Target, a bacterial amidohydrolase-related domain-containing protein: MRYFDINAWLGEWPFRSLRDNTPDALIARLERAGIGSAAVSQIEGMFHRHPQPANEKLAVAVAPHPDKLVPIATINPRFPKWEVDLTRCQEDLGMRGVRLFPQYHDYPVDGPEGRRVIGACRERGLPVFIPHRVEDVRQRNWMDPGRVVDLNQVANVISSEPEATVVIPNARSLASTPLLNRREIRDQSWYFDLSLAEVHYVLHQSVDRMTDLAEFIEQGGEQHLLFGTHAPFSYPSAARVKSAVLPVNAETLEDICYNRAAQILGL

Starting binder, a 113-residue nanobody: DVQLVESGGGLVQPGGSLRLSCAASESKRRMKLMAWYRQGPGEQRELVAVILNGIPKKYADSVKGRFTISRDNAKNMVYLLMSNLRPEDTAVYYCNRGANGPWGQGTQVTVSS

Modelled complex:
């Protein structure tokens, strides 16, 4: 089984120290968990109105690891001339997708700014990553301004951009998601990763099985799943444990763990 | 979509120097991120040096102090000046936009007495 981590990070988190947040250290940590490659974003981009310097830093950081690290740009649609930055990210810096931070860049994801950047990514064939959150609530610093991105707003923007590919890292409560329950978008190209799903199953031995993911899959949601770890915020082995017990056939498991991400990123 | 052509390789004695060149087949677009890589016999391709916006950003530890990456924006050319060459520098050298496009044929550098 090959594993592609759709949701990993490089750089510094201002609210706590992260281990293994450099390219070599992250790769080594992922490889110890049997994970051969990852999509990565530069953390610092979410804390700057102009994230392009963070994108340039990312491009240099991944250059030594062309078969292992796939860079995902940070774009702030409130920054003037963000479209020029987007073009440079795709054409000059080799970015294979765009990550948005509506909560850190202070805009509603289904407002004019969010719709414009998602439409621009669709036109370019770039997947858009909209993390539901960054830090898990159990570790979130009180000074961290990031709140969850409303999944109803995400559903609204997906509905308005039916040909867009949208990845939503770090979600939980997948079985009750508005995305699966809205008929008009149910079969569109949106995806959750495993990173922060089923935390209680992983951390507490008193939970015998993953009920949220099992219910999501029973509702036909397995086509919307991707493997992801949220490293280095989280440990990669947690996502490996979840993948090992998913109630899916082997072909579907290969899609979740590798093939679907490769198709989405054009690998 | 931009085709890159490497040149300047050859046979050189230990301690010698070579300058490699990387030309774009289509020159209307300036490439901001450029890098040199090398692949020795039976080895994986490894990064040698990276330049971004005309400023060198990274060198492999094995070449620091001996190799210099540079860019001529007017000619849309990237160079790798290699000094004090060693037998372990023997490899096919490639340029690329940070491994983000197709690889060229490369240029062979052989360091042998």
């Amino acid at each position: 089984m090959r594993y592609f981590d759709i949701n990993a990070w490089l750089g510094e988190w201002p609210f706590r120290s992260l281990r293994d947040n450099t390219p070599d250290a992250l790769i080594a940590r992922l490889e110890r968990a049997g994970i051969g490659s990852a999509a990565v974003s530069q953390i610092e981009g979410m804390f700057h109105r102009h994230p392009q310097p963070a994108n340039e830093k990312l491009a240099v950081a991944v250059a030594p690891h062309p078969d292992k690290l796939v860079p995902i740009a940070t774009i702030n649609p409130r920054f003037p001339k963000w479209e020029v930055d987007l073009t440079r990210c795709q054409e000059d810096l080799g970015m294979r997708g765009v990550r948005l931070f509506p909560q850190y860049h202070d805009y509603p994801v289904d407002g004019p700014e969010g719709r414009r950047v998602i439409g621009a990514c669709r036109e370019r064939g770039l997947p858009v990553f909209i993390p539901h959150r960054v830090e898990d609530v159990r570790q979130r610093n009180w000074m961290d301004p990031g709140r969850v991105v409303d999944l109803n707003q995400v559903a609204n923007v997906i509905s308005s951009e039916p040909e867009a590919t949208v990845v939503i890292p770090n979600a939980r409560s997948l079985a009750s998601t508005p995305l699966l329950n809205r008929r008009e978008i149910r079969d569109q190209s949106w995806y959750f990763d495993l990173s922060l799903a089923e935390v209680h199953y992983v951390l507490h031995q008193s939970v015998d099985r993953m009920t949220d993911l099992a219910e999501f899959i029973e509702q036909g949601g397995e086509q919307h799943l991707l493997f992801g770890t949220h490293a280095p915020f989280s440990y990669p082995s947690a996502a490996r444990v979840k993948s090992a017990v998913l109630p899916v056939n082997a072909e579907t498991l290969e899609d979740i763990c590798y093939n679907r991400a490769a198709q989405i990123l054009g690998l | 979509d931009v085709q890159l052509v490497e040149s300047g390789g050859g046979l050189v004695q230990p301690g010698g120097s070579l300058r490699l060149s990387c030309a774009a087949s289509e020159s209307k677009r300036r490439m901001k991120l450029m890098a040199w890589y090398r692949q020795g016999p039976g080895e994986q391709r490894e990064l040698v040096a990276v330049i971004l916006n005309g400023i060198p950003k990274k060198y492999a530890d094995s070449v620091k102090g001996r190799f210099t990456i540079s860019r001529d924006n007017a000619k849309n050319m990237v160079y790798l000046l290699m000094s004090n060459l060693r037998p372990e520098d023997t490899a096919v050298y490639y340029c690329n936009r940070g491994a983000n496009g197709p690889w060229g044929q490369g240029t062979q550098v052989t360091v042998s007495s």

The site is a largely helical surface of the target, with E56, V60, A63 and loop residues P64 and P66 along one stretch and R88, E91, D92, L93 and G94 along another. The binder initially faces the first mainly with CDR2 and its framework, and the second with CDR1 and part of CDR3. Numbering is sequential along each chain and follows no antibody scheme. All structures and effects here are computed, and none is measured by experiment.

The first step is L52V, and the variant is predicted to bind far more weakly than the starting design. In CDR2, L52 lies against target E56 and V60. With the shorter valine, no reliable binding pose emerges, which suggests that leucine's reach matters in this arrangement.

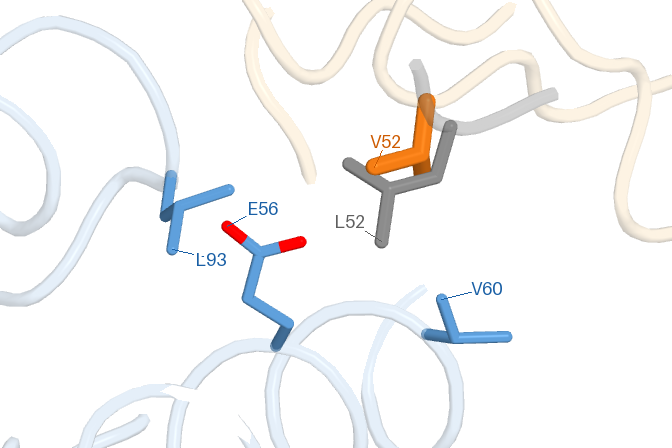
L52V near target E56, V60 and L93, with the old side chain gray, the new one orange and target residues blue. These views use one predicted model apiece and draw its polar contacts as dashes; the text counts only contacts that most of the models share.

For K32M, the result is a predicted gain in binding. K32 in CDR1 touches target D92 but brings its positive charge close to target R88. Methionine packs against E56, R88, D92 and L93, although binder L33 loses its packing on L93. Replacing a repelled charge with a flexible nonpolar chain probably explains the gain. The K32M variant becomes the working design.

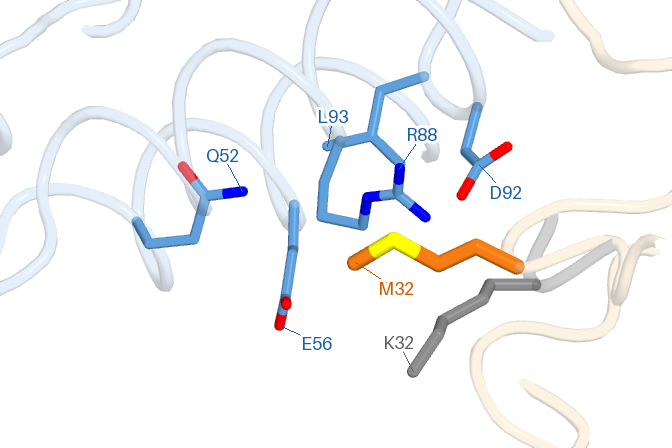
K32M with target E56, R88, D92 and L93.

G98Y is predicted to reduce affinity sharply. G98 in CDR3 has no consistent contact, whereas tyrosine meets target L93 and G94, and binder N100 gains a backbone hydrogen bond to target R96. The added contacts do not explain the loss. Perhaps the loop needs glycine's small size or flexibility.

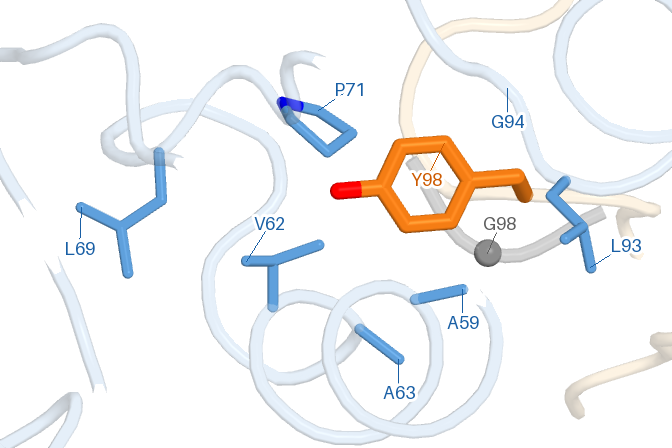
G98Y with target A63, P71, L93 and G94.

With R29S+R30K+K57I+N100G, the working design is expected to remain much the better binder. In CDR1, S29 gives up arginine's salt bridges to target E91 and D92, and K30 only grazes D92, as R30 does. I57 keeps the CDR2 contact with V60, and G100 makes a backbone hydrogen bond to R96. The pose moves, bringing the framework against target P66 and D67, while binder M32, L47 and L52 leave R88, A63 and E56 respectively. No single edit can be blamed.

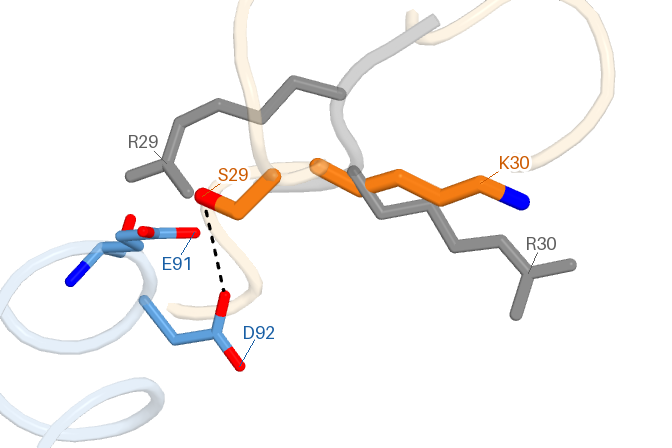
R29S and R30K with target E91 and D92, the old binder laid onto the new pose.

In the calculations, N100D appears to compromise binding. N100 in CDR3 only brushes target G94, while aspartate rests on it and forms a salt bridge with target R96. Some packing is gained elsewhere, but binder R29 loses its bridge to E91, M32 leaves R88 and L47 leaves A63. The new charge pair may not repay those losses and the cost of stripping water from a carboxylate.

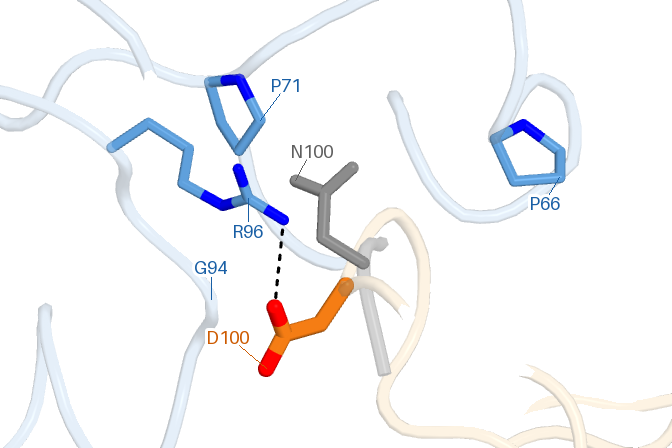
N100D with target G94 and R96.

The K58H variant seems, by prediction, to bind less strongly than the working design. The long chain of K58 in CDR2 lies against target P64, while histidine finds no lasting contact. The shorter, stiffer side chain probably cannot reach the proline.

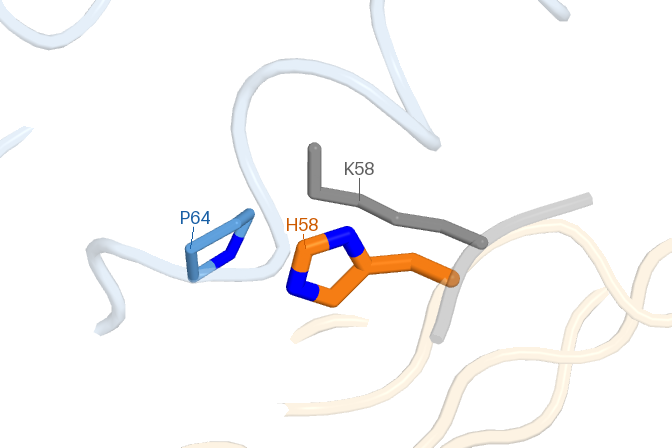
K58H with target P64.

For R29G, predicted binding is about level with the working design. Glycine gives up the salt bridges to target E91 and D92, but also removes a positive charge near target R88, and binder L33 regains L93. These effects may cancel, or the bridges may simply be worth little. R29 stays.

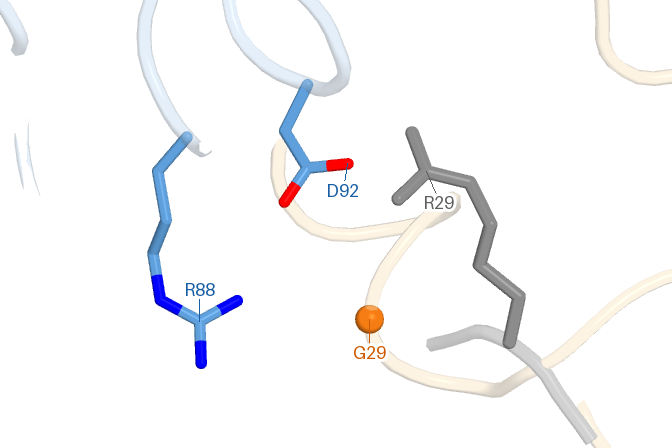
R29G with target R88 and D92, the old binder laid onto the new pose.

L52F is computed to be strongly affinity-reducing. Phenylalanine still lies against target E56 and V60, but binder M32 loses R88 and L47 loses A63, while new contacts form with target A59, P66 and R96. Since valine also fares badly, this pose seems to need leucine's particular size and shape.

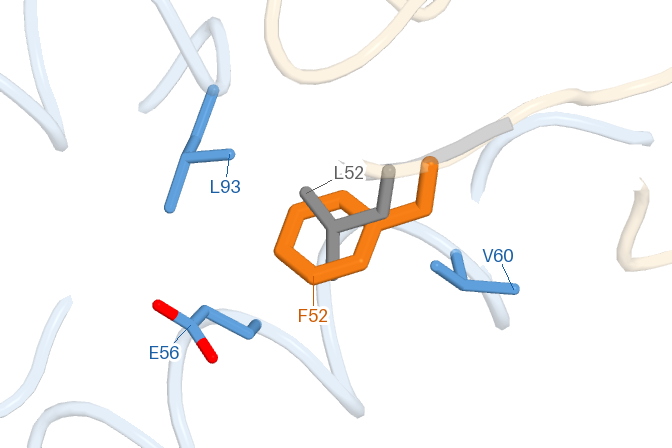
L52F with target E56, V60 and L93.

With M31N+L33M+L52V+N100M, the working design is predicted to be outperformed. The pose shifts, and M100 in CDR3, replacing an asparagine that hardly touches the target, packs against D67, V70 and L267, with backbone hydrogen bonds to P66 and R96. In CDR1, N31 gains a backbone hydrogen bond to target R88, and M33 settles on A59 and L93 with its backbone bonded to that of D92. Binder N53 now bonds to R88 and G101 to R96, while M32 leaves R88.

V52 makes only glancing contact, so an edit that is very costly alone is tolerated in this combination. M100's nonpolar packing is a plausible source of the gain, but the step does not isolate it. All four edits are carried forward.

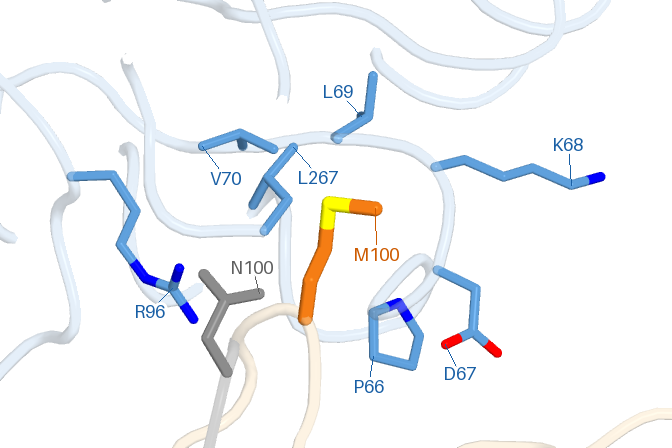
N100M with target P66, D67, V70, R96 and L267.

In the model, M32R+M33L+P56L+M100G appears to weaken binding severely. R32 adds a hydrogen bond to the backbone of target E91, L33 keeps methionine's contacts, and L56 in CDR2 reaches V60. G100, however, loses the packing on D67, V70 and L267, and hydrogen bonds from binder N53, R97 and G101 also disappear. Removing M100 is a likely cause, though the returning positive charge at position 32 could contribute.

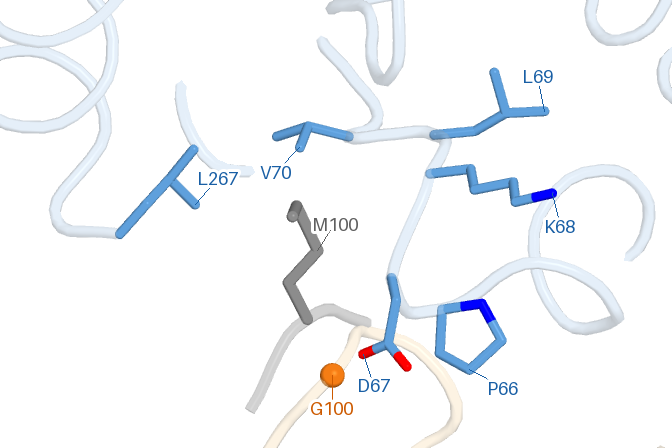
M100G with target P66, D67, V70 and L267.

The G101S variant is predicted to bind more strongly than the working design. G101 in CDR3 bonds to target R96 through its backbone, and serine, which adds a hydroxyl, also hydrogen-bonds to it. Binder D1 gains a salt bridge to R96, A99 takes over M100's backbone bond to it, and M100 reaches target S37. The N31 bond to R88 and M32's packing on D92 are lost. A better-organized loop around R96 may account for the gain, and S101 joins the working design.

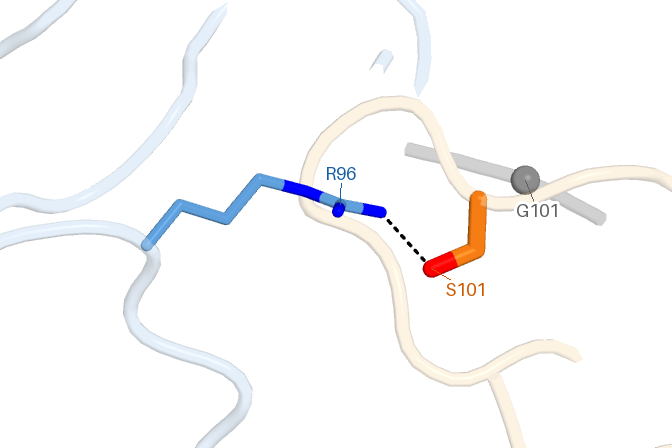
G101S with target R96.

For M33L, the computed result is roughly parity in binding. Leucine keeps the packing on target A59 and the backbone bond to D92, but loses L93, and the bond from binder S101 to R96 drops out. Either nonpolar chain seems adequate here, and M33 is retained.

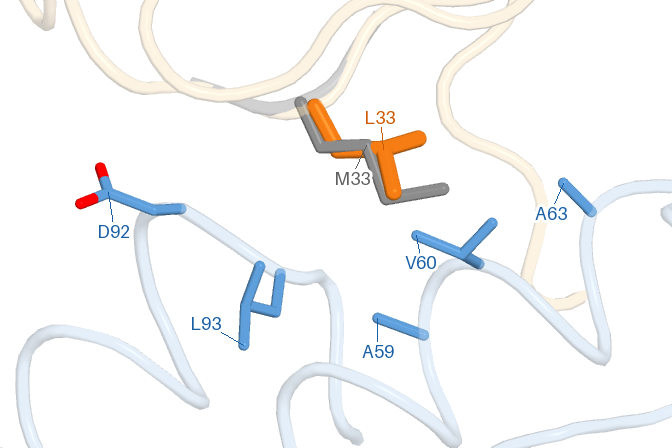
M33L with target A59, D92 and L93.

R29S is predicted to be about affinity-neutral. Serine trades the salt bridges with target E91 and D92 for a hydrogen bond to D92, and binder A99 gains packing on R96. As with glycine earlier, losing arginine costs little, suggesting that its bridges add little net strength. The working design is unchanged.

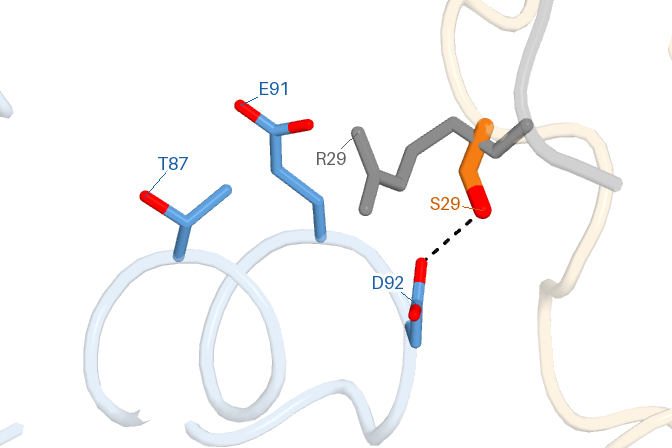
R29S with target T87, E91 and D92.

Against G98W, the working design is expected to be by far the stronger binder. Where glycine only skims target P66, tryptophan packs on L93 and G94 and bonds to the backbone of D92. Despite a few gains elsewhere, binder D1 and S101 lose R96, and M100 loses S37. As with tyrosine, a large ring probably distorts how CDR3 sits.

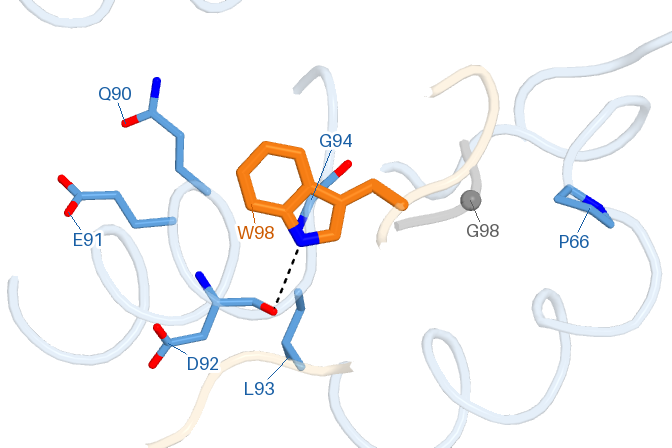
G98W with target P66, D92, L93 and G94.

By the calculations, R29S+N53G+G98D+S101G appears to lower affinity. S29 has no persistent contact, and G53 loses the CDR2 hydrogen bond to target R88. D98 forms a salt bridge with target R96 and G101 keeps a backbone bond to it, but binder D1 and A99 let go of R96, and A99 also leaves P71. R29S is neutral alone, so suspicion falls on the other edits, which include undoing G101S.

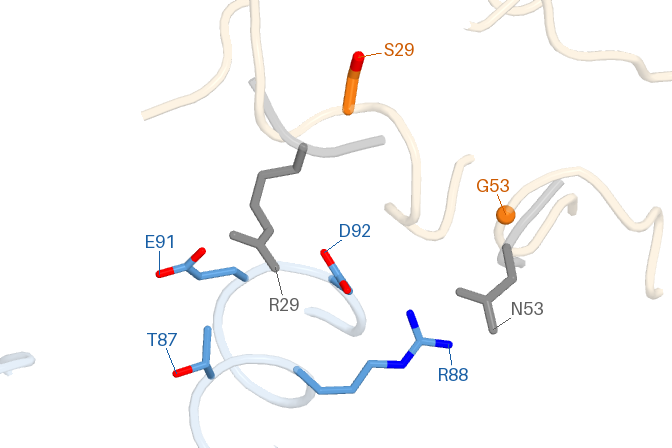
R29S and N53G with target R88, E91 and D92.

The A99S variant is predicted to bind about as strongly as the working design. Serine in CDR3 keeps the backbone bond to target R96 and exchanges alanine's packing on P71 for a hydrogen bond to the backbone of G94, while binder S101 loses its bond to R96. The exchange seems even, and A99 stays.

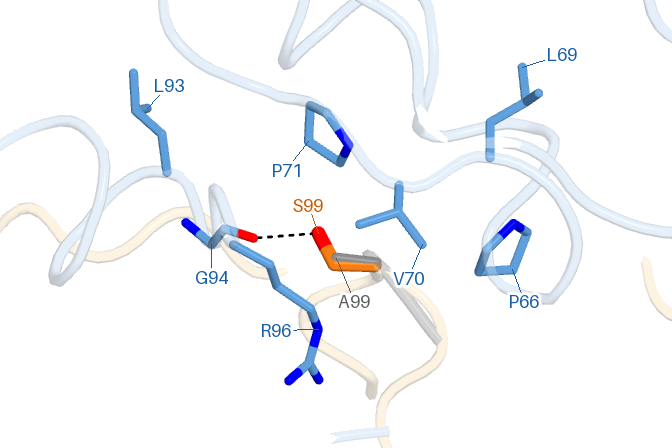
A99S with target P71, G94 and R96.

The best design overall carries M31N+K32M+L33M+L52V+N100M+G101S. It has a confidently modelled interface and is predicted to bind far more strongly than the start.

Final binder: DVQLVESGGGLVQPGGSLRLSCAASESKRRNMMMAWYRQGPGEQRELVAVIVNGIPKKYADSVKGRFTISRDNAKNMVYLLMSNLRPEDTAVYYCNRGAMSPWGQGTQVTVSS

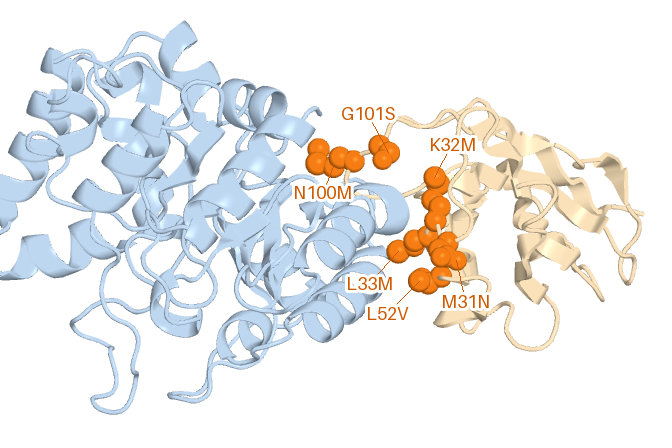
The whole final complex, with the target pale blue, the binder pale orange and side chains that differ from the start as orange spheres.

For this target, the predictions favor a binder whose CDR3 combines a long nonpolar side chain at 100, against target S37, D67, V70 and L267, with small neighbors: glycine at 98, alanine or serine at 99 and serine at 101. The serine's benefit probably goes beyond its own bond to target R96, which can vanish at little predicted cost. In CDR1 they favor methionine over lysine at 32, and methionine or leucine at 33 against target A59, while position 29 accepts arginine, serine or glycine. In the final model, binder N53 holds target R88, R97 bonds to the backbone of E91 and K57 rests on V60. Framework Y37, R45, L47 and W103 cover target A63, P64, P66 and D67. None of these supporting residues is tested alone.

The predictions disfavor aromatic rings at binder position 98, histidine at 58, and aspartate or probably glycine at 100. Position 52 needs leucine in the original pose and accepts valine only alongside the edits that shift it. An extra salt bridge to target R96 is no assurance of stronger predicted binding, especially when it displaces existing contacts.